Q: The target is the ribonuclease P protein component from Buchnera aphidicola: MIFENSNSLVKNTFSLQKKKKIINLVEFDYVFQQPKIVKNLYFTLFSRKNFLNYSRLGILVNKKNIKYAYCRNYIKRIIKEKFRIYQHQLLFLDFIIVVKKIIVFKKKKFIKNLEELWFFSYNFLLD

The starting antibody Fv, numbered sequentially along each chain, is: VH: QVQLQQPGAELVKPGASVKLSCKASGYTFTEYLMHWVKQRPGHGLEWIGEIDIKFDEANYNEKIQKKATLTADKSSSTAFMQLSSLTSEDSAVYYCARDDREGLLLVWGAGTTVTVSS VL: DILLTQSPAILSVSPGERVSFSCRASQSIYRALHWYQQRTNGSPRLLIKYATQLQSGIPSRFSGSGSGTDFTLSINSVESEDIANYYCQQNFDSPLTFGSGTKLEIK

Predicted complex (target, then binder):
């Protein structure tokens, strides 16, 4: 995978609390039991309404799709940062993002695809 | 009303190339992925790849040895697959199928039968 | 790649019998497994999506079950129009893969 622009990451004061991360099998199984699913070339987004007053995020990046660990970690960081920014607009939903194969990585294109998927899924679930 | 139109047959010689078309109608062409699937007699269904029309970007099944090139023409709402360096193993029915944004192949073309013969 | 193993290769049943088709994935795909029908000289037709959800327009005699690695398509009471090949397909991860198919025959 080729990175074209990776030096513009901006930290902000919104932290992603540990409780908002989906990390164990039970939490993953909850979403996968009855998900709403939206897919594009870069991602499959599974979402399910939860009974919490906040949203949760799980990220699956398969080594088969993204070969190098540093690339997988960078991609996870970008996804977490965007979720952190949008977390107050994405209430009452658990999200699992499965990252597909990416041959040429362009950060702006990656983010645009991610945002399109999240807001399409959120609007789909609301009405 | 959503339809994918494919030519019924193509006869080609070994070593040649062929460009298969899939004309879409009844929906906004750029908002959905288009998939291509190969079916040889007795071999079932094999996914070739997908193209994101909006971003003009394709993803391929690596096991098919880069036989195919996926493109699209937005002005004619037509997706294309070019198959190169044809051999008898490329004789098959080739389907286009539209992704419904849930990752499902709901709408299929009727398929184009490609016959590679000397 | 995620391998889908279908069994048996051929099912021969009498009209009105219940029949089941098996599909096993080489790793967990959760519920991202779909079932297609293909009649002779026809295009594949989606029957069941996400393991258990009946597609609109498909007769209620069709049903799906399973999650993880083991999946089943069932026909409650087989009809003559059900003569076809049946394929499972996963879209959990790329590349998309299909099972080898099970042919349904009517005795």
């Amino acid at each position: 995978m080729i990175f074209e622009n990776s030096n513009s990451l901006v930290k902000n004061t919104f932290s992603l609390q540990k409780k908002k991360k989906i990390i164990n099998l039970v939490e993953f199984d909850y979403v996968f039991q009855q998900p709403k699913i939206v897919k594009n070339l870069y991602f499959t987004l599974f979402s399910r309404k939860n009974f919490l007053n906040y949203s949760r995020l799980g990220i699956l990046v398969n080594k088969k799709n993204i070969k190098y660990a540093y690339c997988r970690n960078y991609i996870k960081r970008i996804i977490k940062e965007k979720f952190r920014i949008y977390q107050h607009q994405l209430l009452f939903l658990d999200f699992i993002i499965v990252v597909k194969k990416i041959i040429v990585f362009k950060k702006k294109k990656f983010i645009k695809n991610l945002e399109e998927l999240w807001f399409f899924s959120y609007n789909f679930l609301l009405d | 009303q959503v339809q994918l139109q494919q030519p019924g047959a193509e006869l080609v010689k070994p070593g040649a190339s062929v460009k298969l078309s899939c004309k879409a109608s009844g929906y906004t062409f750029t908002e959905y992925l288009m998939h291509w699937v190969k079916q040889r007699p007795g071999h079932g269904l094999e996914w070739i790849g997908e193209i994101d029309i909006k971003f003009d970007e394709a993803n391929y099944n690596e096991k098919i040895q880069k036989k195919a090139t996926l493109t699209a023409d937005k002005s004619s709402s037509t997706a294309f697959m070019q198959l190169s360096s044809l051999t008898s193993e490329d004789s098959a029915v080739y389907y286009c199928a539209r992704d419904d944004r849930e990752g499902l192949l709901l709408v299929w073309g009727a398929g184009t039968t490609v016959t590679v013969s000397s | 790649d995620i391998l889908l193993t279908q069994s048996p290769a051929i099912l021969s049943v009498s009209p009105g019998e219940r029949v089941s088709f098996s599909c096993r994935a080489s790793q967990s795909i959760y519920r991202a497994l779909h079932w297609y029908q293909q009649r002779t000289n026809g295009s594949p037709r989606l029957l069941i999506k996400y393991a258990t959800q009946l597609q609109s327009g498909i007769p209620s005699r069709f049903s799906g079950s399973g999650s993880g690695t083991d999946f089943t398509l069932s026909i409650n009471s087989v009809e003559s129009e059900d003569i076809a090949n049946y394929y499972c397909q996963q879209n959990f991860d790329s590349p998309l893969t299909f099972g080898s198919g099970t042919k349904l025959e009517i005795k």

A: All the structures and changes in binding discussed here come from prediction, not measurement.

Q: What happens with heavy-chain aspartate 52 to methionine and glycine 103 to isoleucine, plus light-chain phenylalanine 92 to leucine and leucine 96 to phenylalanine?

A: Predicted binding is much weaker, so the starting design remains the parent sequence. There, heavy-chain Asp52 rests against target Leu41 and light-chain Phe92 against target Phe46, while heavy-chain Gly103 and light-chain Leu96 graze target Lys39. Larger side chains might crowd that lysine, but the variant cannot be placed reliably on the target, and no one mutation can be blamed.

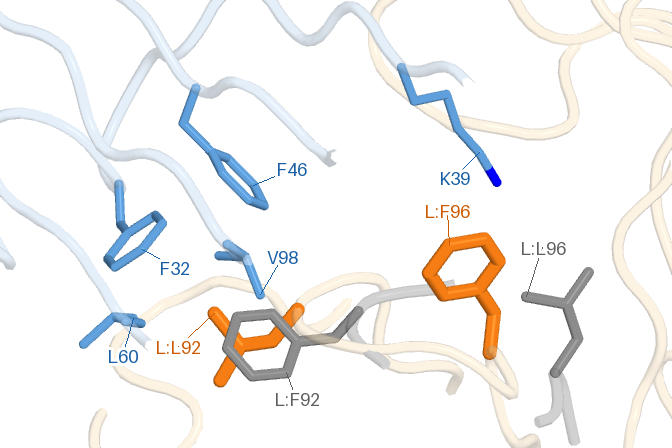
Light-chain phenylalanine 92 to leucine and leucine 96 to phenylalanine near target Phe32, Lys39 and Phe46, with old side chains gray, new ones orange and target residues blue. Throughout, dashed lines are the polar contacts of just the one model drawn; the discussion ignores those that don't recur across predictions.

Q: What about light-chain tyrosine 30 to phenylalanine?

A: This mutation is expected to reduce affinity. In the parent sequence, the tyrosine lies against target Phe32. Phenylalanine keeps the ring and lacks only the hydroxyl, yet the binding geometry becomes uncertain. The ring contact alone does not explain the loss.

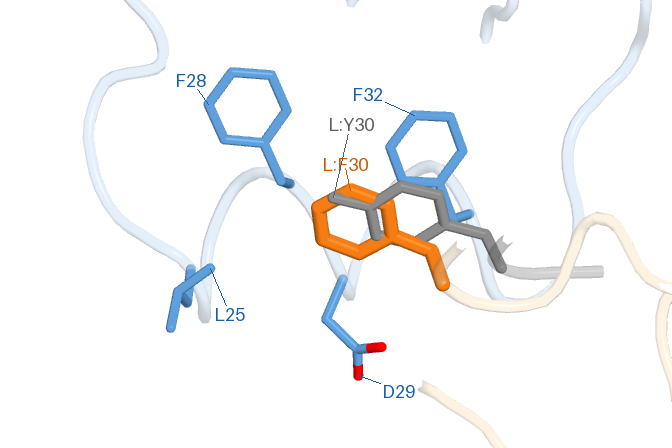
Light-chain tyrosine 30 to phenylalanine, with target Leu25, Phe28, Asp29 and Phe32.

Q: And heavy-chain phenylalanine 55 to glutamate and glutamate 57 to aspartate, with light-chain tyrosine 30 to valine and aspartate 93 to asparagine?

A: The calculation strongly disfavors this variant and gives no dependable complex. In the parent sequence, heavy-chain Phe55 leans on target Lys109, Lys112 and Asn113, and heavy-chain Glu57 contacts target Leu41, Tyr42 and Lys109. Light-chain Tyr30 meets target Phe32, and light-chain Asp93 hydrogen-bonds to target Asn65. Removing both aromatic rings plausibly costs packing, though the effects are not separated.

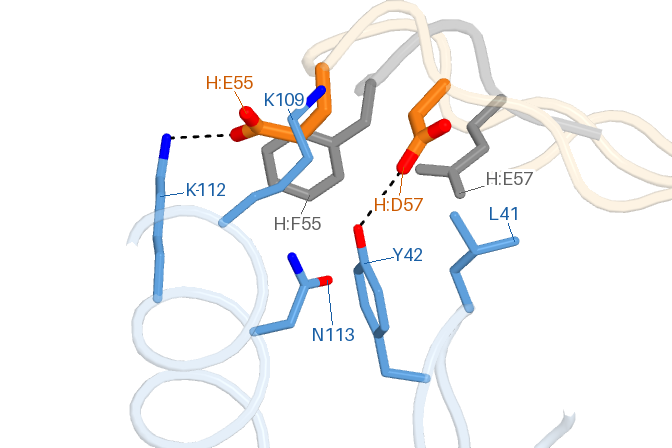
Heavy-chain glutamate 57 to aspartate and phenylalanine 55 to glutamate, with target Leu41, Tyr42, Lys109, Lys112 and Asn113.

Q: How does light-chain phenylalanine 92 to leucine fare alone?

A: Predicted affinity is lower, and the leucine's contacts cannot be assigned. Leucine is still hydrophobic, so the contact with target Phe46 probably benefits from the size or flat face of a ring.

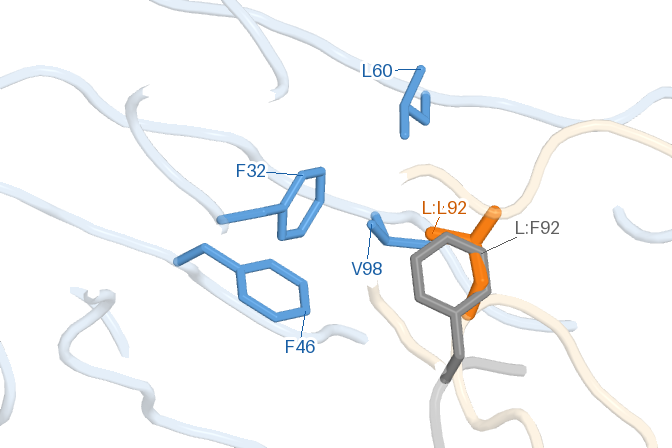
Light-chain phenylalanine 92 to leucine, with target Phe32, Phe46, Leu60 and Val98.

Q: What comes of heavy-chain arginine 101 to glutamate and glycine 103 to serine, with light-chain arginine 31 to lysine and leucine 96 to phenylalanine?

A: They are predicted to weaken binding greatly, leaving no trustworthy arrangement. In the parent sequence, heavy-chain Arg101 lies against target Phe120 and shares a backbone hydrogen bond with target Lys39. Light-chain Arg31 contacts target Gln33, and the other two positions skim target Lys39. A shorter, negative glutamate may suit the aromatic neighbor less well than arginine, but it is not tested alone.

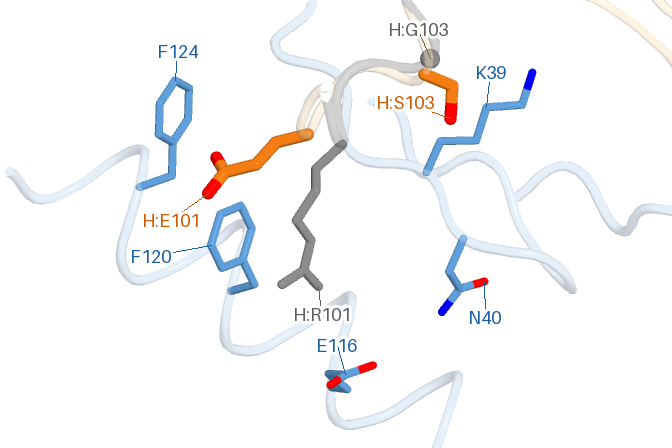
Heavy-chain arginine 101 to glutamate and glycine 103 to serine, overlaid on the parent pose, with target Lys39, Asn40, Glu116, Phe120 and Phe124.

Q: What does heavy-chain glutamate 57 to aspartate do by itself?

A: It is expected to enhance affinity, and this variant becomes the parent sequence. Aspartate keeps the contact with target Leu41, the hydrogen bond to target Tyr42 and the salt bridge with target Lys109, while giving up packing against that tyrosine. Nearby, heavy-chain Phe55 gains a backbone hydrogen bond to target Lys109. The shorter side chain may let the loop settle closer while holding the same polar partners. Its earlier appearance in a disfavored variant shows how a group can hide a useful mutation.

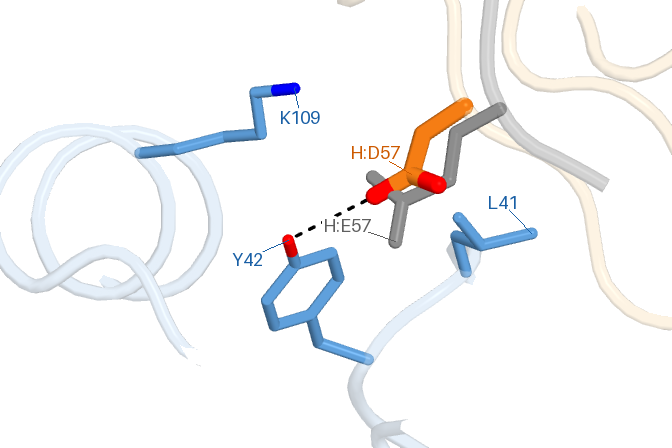
Heavy-chain glutamate 57 to aspartate, with target Leu41, Tyr42 and Lys109.

Q: What about heavy-chain leucine 33 to phenylalanine and arginine 101 to glycine, plus light-chain tyrosine 50 to glutamine and asparagine 91 to arginine?

A: Predicted affinity is far lower than for the new parent sequence. Beforehand, heavy-chain Leu33 meets target Asn40 and light-chain Tyr50 covers target Ile37, while heavy-chain Arg101 and light-chain Asn91 make backbone hydrogen bonds with target Lys39. All engage one target strand, so reshaping them together may spoil its fit, although the new contacts are unresolved.

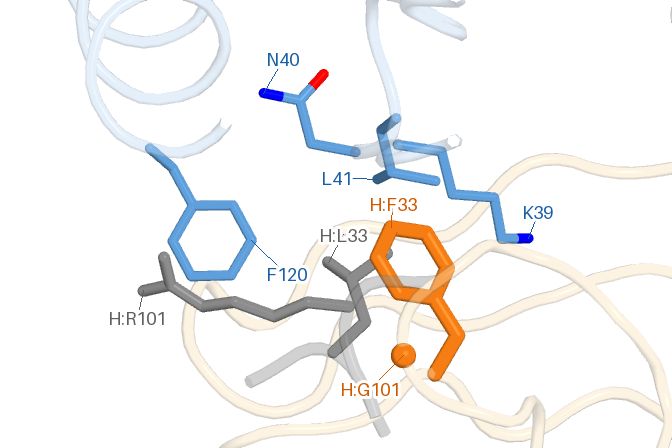
Heavy-chain arginine 101 to glycine and leucine 33 to phenylalanine, with target Lys39, Asn40, Leu41 and Phe120.

Q: How does light-chain tyrosine 30 to phenylalanine behave in this parent sequence?

A: Here it is predicted to weaken binding sharply. The tyrosine now hydrogen-bonds to target Asp29 and nestles against target Asp29, Phe32 and Gln33. Phenylalanine cannot make that bond, and the variant has no well-defined placement. Both tests suggest that the hydroxyl matters, though the bond appears only in this background.

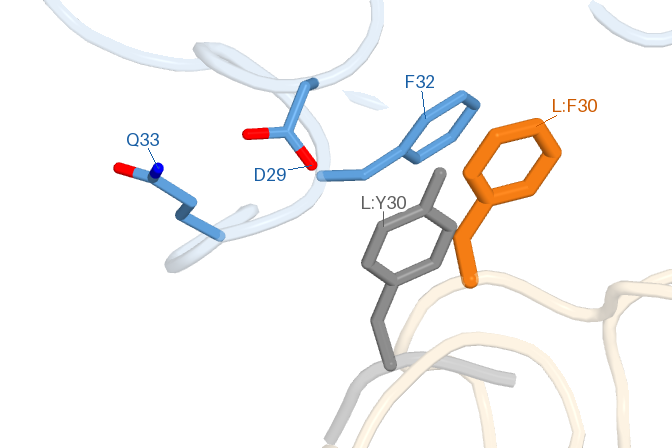
Light-chain tyrosine 30 to phenylalanine, with target Asp29, Phe32 and Gln33.

Q: And heavy-chain alanine 58 to threonine?

A: It is strongly disfavored by the calculation. The alanine only brushes target Leu41, and the threonine's position is uncertain, so direct contacts do not account for the result.

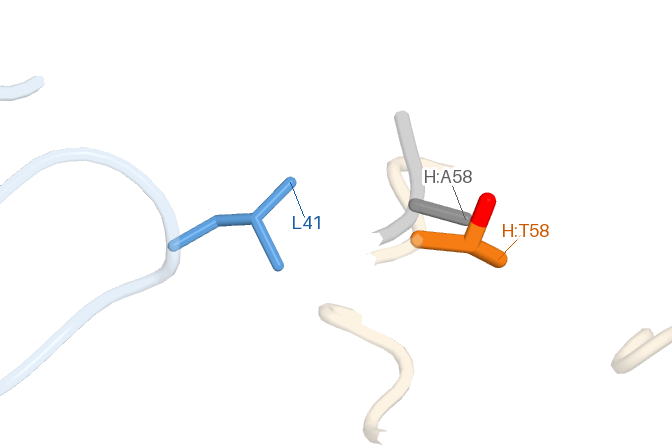
Heavy-chain alanine 58 to threonine, with target Leu41.

Q: What about heavy-chain alanine 58 to valine?

A: Predicted binding is again much weaker, with no reliable model of the complex. Valine resembles threonine in shape but has no hydroxyl, which points toward bulk or branching, more than polarity, as the difficulty.

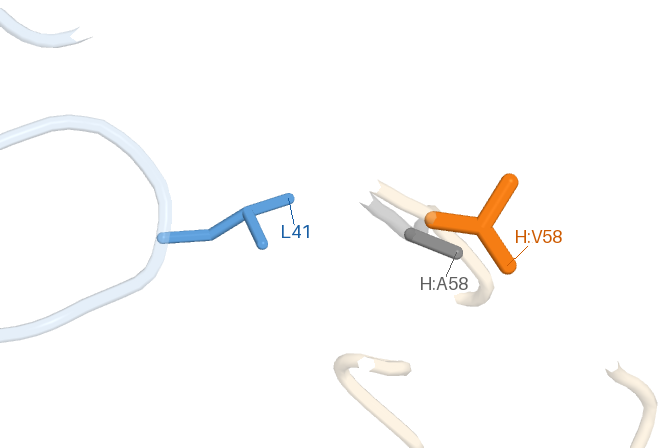
Heavy-chain alanine 58 to valine, with target Leu41.

Q: And heavy-chain alanine 58 to proline?

A: This is expected to reduce affinity greatly too, and its contacts cannot be read. Proline restricts the backbone and removes its amide hydrogen. Perhaps all three replacements disturb the loop that presents heavy-chain Asp57 and Asn59 to target Leu41.

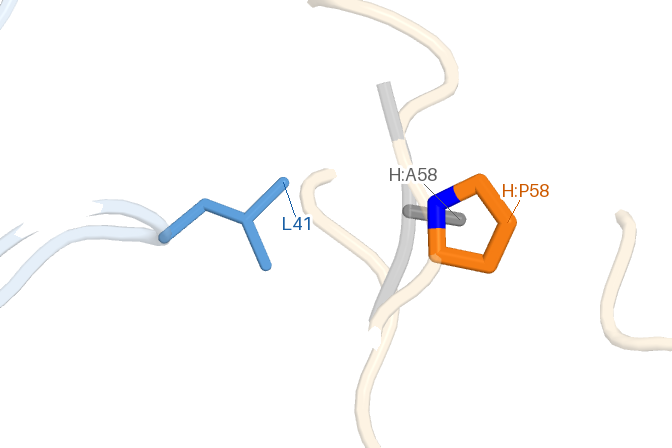
Heavy-chain alanine 58 to proline, with target Leu41.

Q: What follows from heavy-chain alanine 58 to serine, with light-chain phenylalanine 92 to threonine, serine 94 to glycine and leucine 96 to isoleucine?

A: Predicted affinity is much lower, and the binding mode is unclear. In the parent sequence, light-chain Phe92 sits against target Phe32 and Phe46, and light-chain Ser94 against target Lys100; the other two positions make only glancing contact. Losing the ring would fit the earlier leucine result, but any of these mutations could contribute.

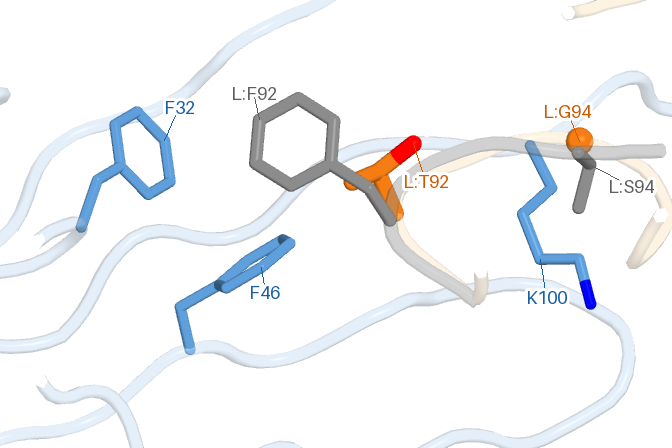
Light-chain phenylalanine 92 to threonine and serine 94 to glycine, with target Phe32, Phe46 and Lys100.

Q: How about heavy-chain aspartate 52 to glutamine, arginine 101 to glutamine and glutamate 102 to serine, with light-chain aspartate 93 to asparagine?

A: The calculation heavily disfavors the combination, so the parent sequence stays. There, heavy-chain Asp52 contacts target Leu41, heavy-chain Arg101 engages target Lys39 and Phe120, and heavy-chain Glu102 just reaches target Ile37, Lys39 and Phe124. Light-chain Asp93 forms a salt bridge with target Lys64, which neutral asparagine cannot keep. That may contribute, but without a credible structure the cause remains open.

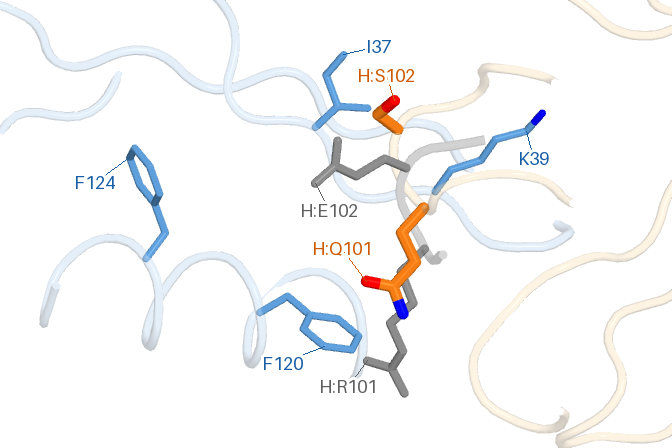
Heavy-chain arginine 101 to glutamine and glutamate 102 to serine, with target Ile37, Lys39, Phe120 and Phe124.

Q: What happens with heavy-chain glutamate 31 to aspartate, aspartate 52 to serine and aspartate 56 to phenylalanine, plus light-chain arginine 31 to methionine?

A: Predicted binding is much stronger, and all four mutations are carried forward. Heavy-chain Glu31 sits near the like charge of target Glu116, whereas the shorter aspartate only grazes target Phe120, which may ease repulsion. Heavy-chain Ser52 keeps the contact with target Leu41 without putting a charge beside that hydrophobic side chain, and heavy-chain Leu33 now reaches it too.

Heavy-chain Asp56 skims target Lys109, while its replacement has no persistent contact, and light-chain position 31 brushes target Gln33 before and after. Heavy-chain Phe55 loses its backbone hydrogen bond to target Lys109, so that bond appears dispensable. No single mutation can be credited with the gain.

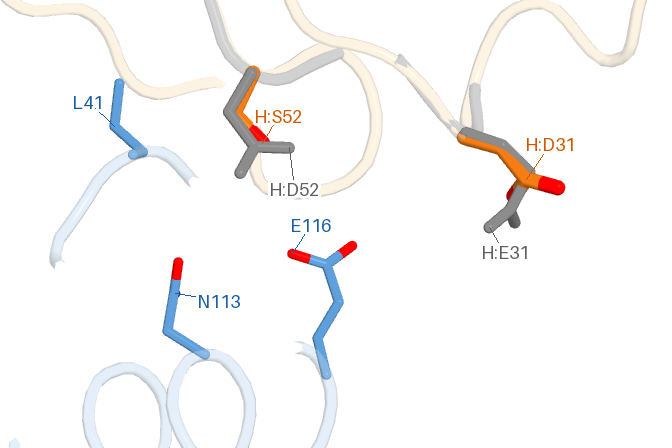
Heavy-chain aspartate 52 to serine and glutamate 31 to aspartate, with target Leu41, Asn113 and Glu116.

Q: Which design is most favored overall?

A: That variant, whose predicted affinity is far higher than the starting design's and whose interface is confidently modelled. It carries heavy-chain Asp31, Ser52, Phe56 and Asp57, with light-chain Met31: VH: QVQLQQPGAELVKPGASVKLSCKASGYTFTDYLMHWVKQRPGHGLEWIGEISIKFFDANYNEKIQKKATLTADKSSSTAFMQLSSLTSEDSAVYYCARDDREGLLLVWGAGTTVTVSS VL: DILLTQSPAILSVSPGERVSFSCRASQSIYMALHWYQQRTNGSPRLLIKYATQLQSGIPSRFSGSGSGTDFTLSINSVESEDIANYYCQQNFDSPLTFGSGTKLEIK

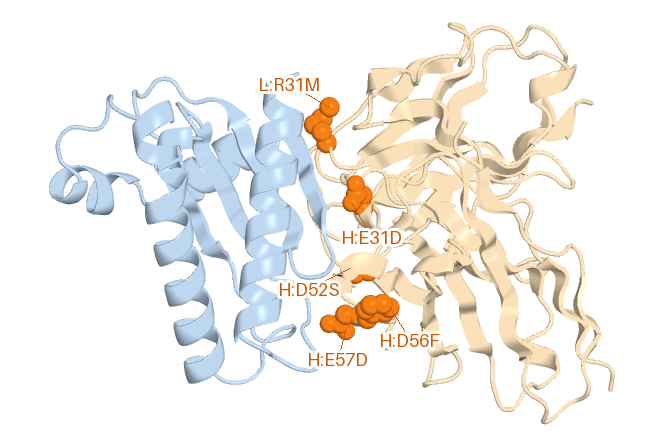
The whole final complex, with the target pale blue, the binder pale orange and side chains that differ from the start as orange spheres.

Q: What does this target want from a binder?

A: The predictions favor surrounding target Leu41 with heavy-chain Leu33, Glu50, Ser52, Asp57 and Asn59. They also favor acids facing target lysines: heavy-chain Glu50, Asp57 and Glu62 pair with target Lys100, Lys109 and Lys101, respectively, and light-chain Asp93 with target Lys64. Target Glu116 is instead met by positive heavy-chain Lys54 and aromatic heavy-chain Phe55.

Single mutations give the clearest support for the shorter acid at heavy-chain 57, alanine at heavy-chain 58, a hydroxyl-bearing ring at light-chain 30 beside target Asp29, and an aromatic ring at light-chain 92 against target Phe32 and Phe46. With less direct evidence, the predictions favor keeping heavy-chain Arg101 and light-chain Tyr50 and Asn91 along the target strand containing Ile37 and Lys39.

They argue against trimming the interface aromatics, against branched residues or proline at heavy-chain 58 and, more tentatively, against a long acid near target Glu116 or a charge at heavy-chain 52.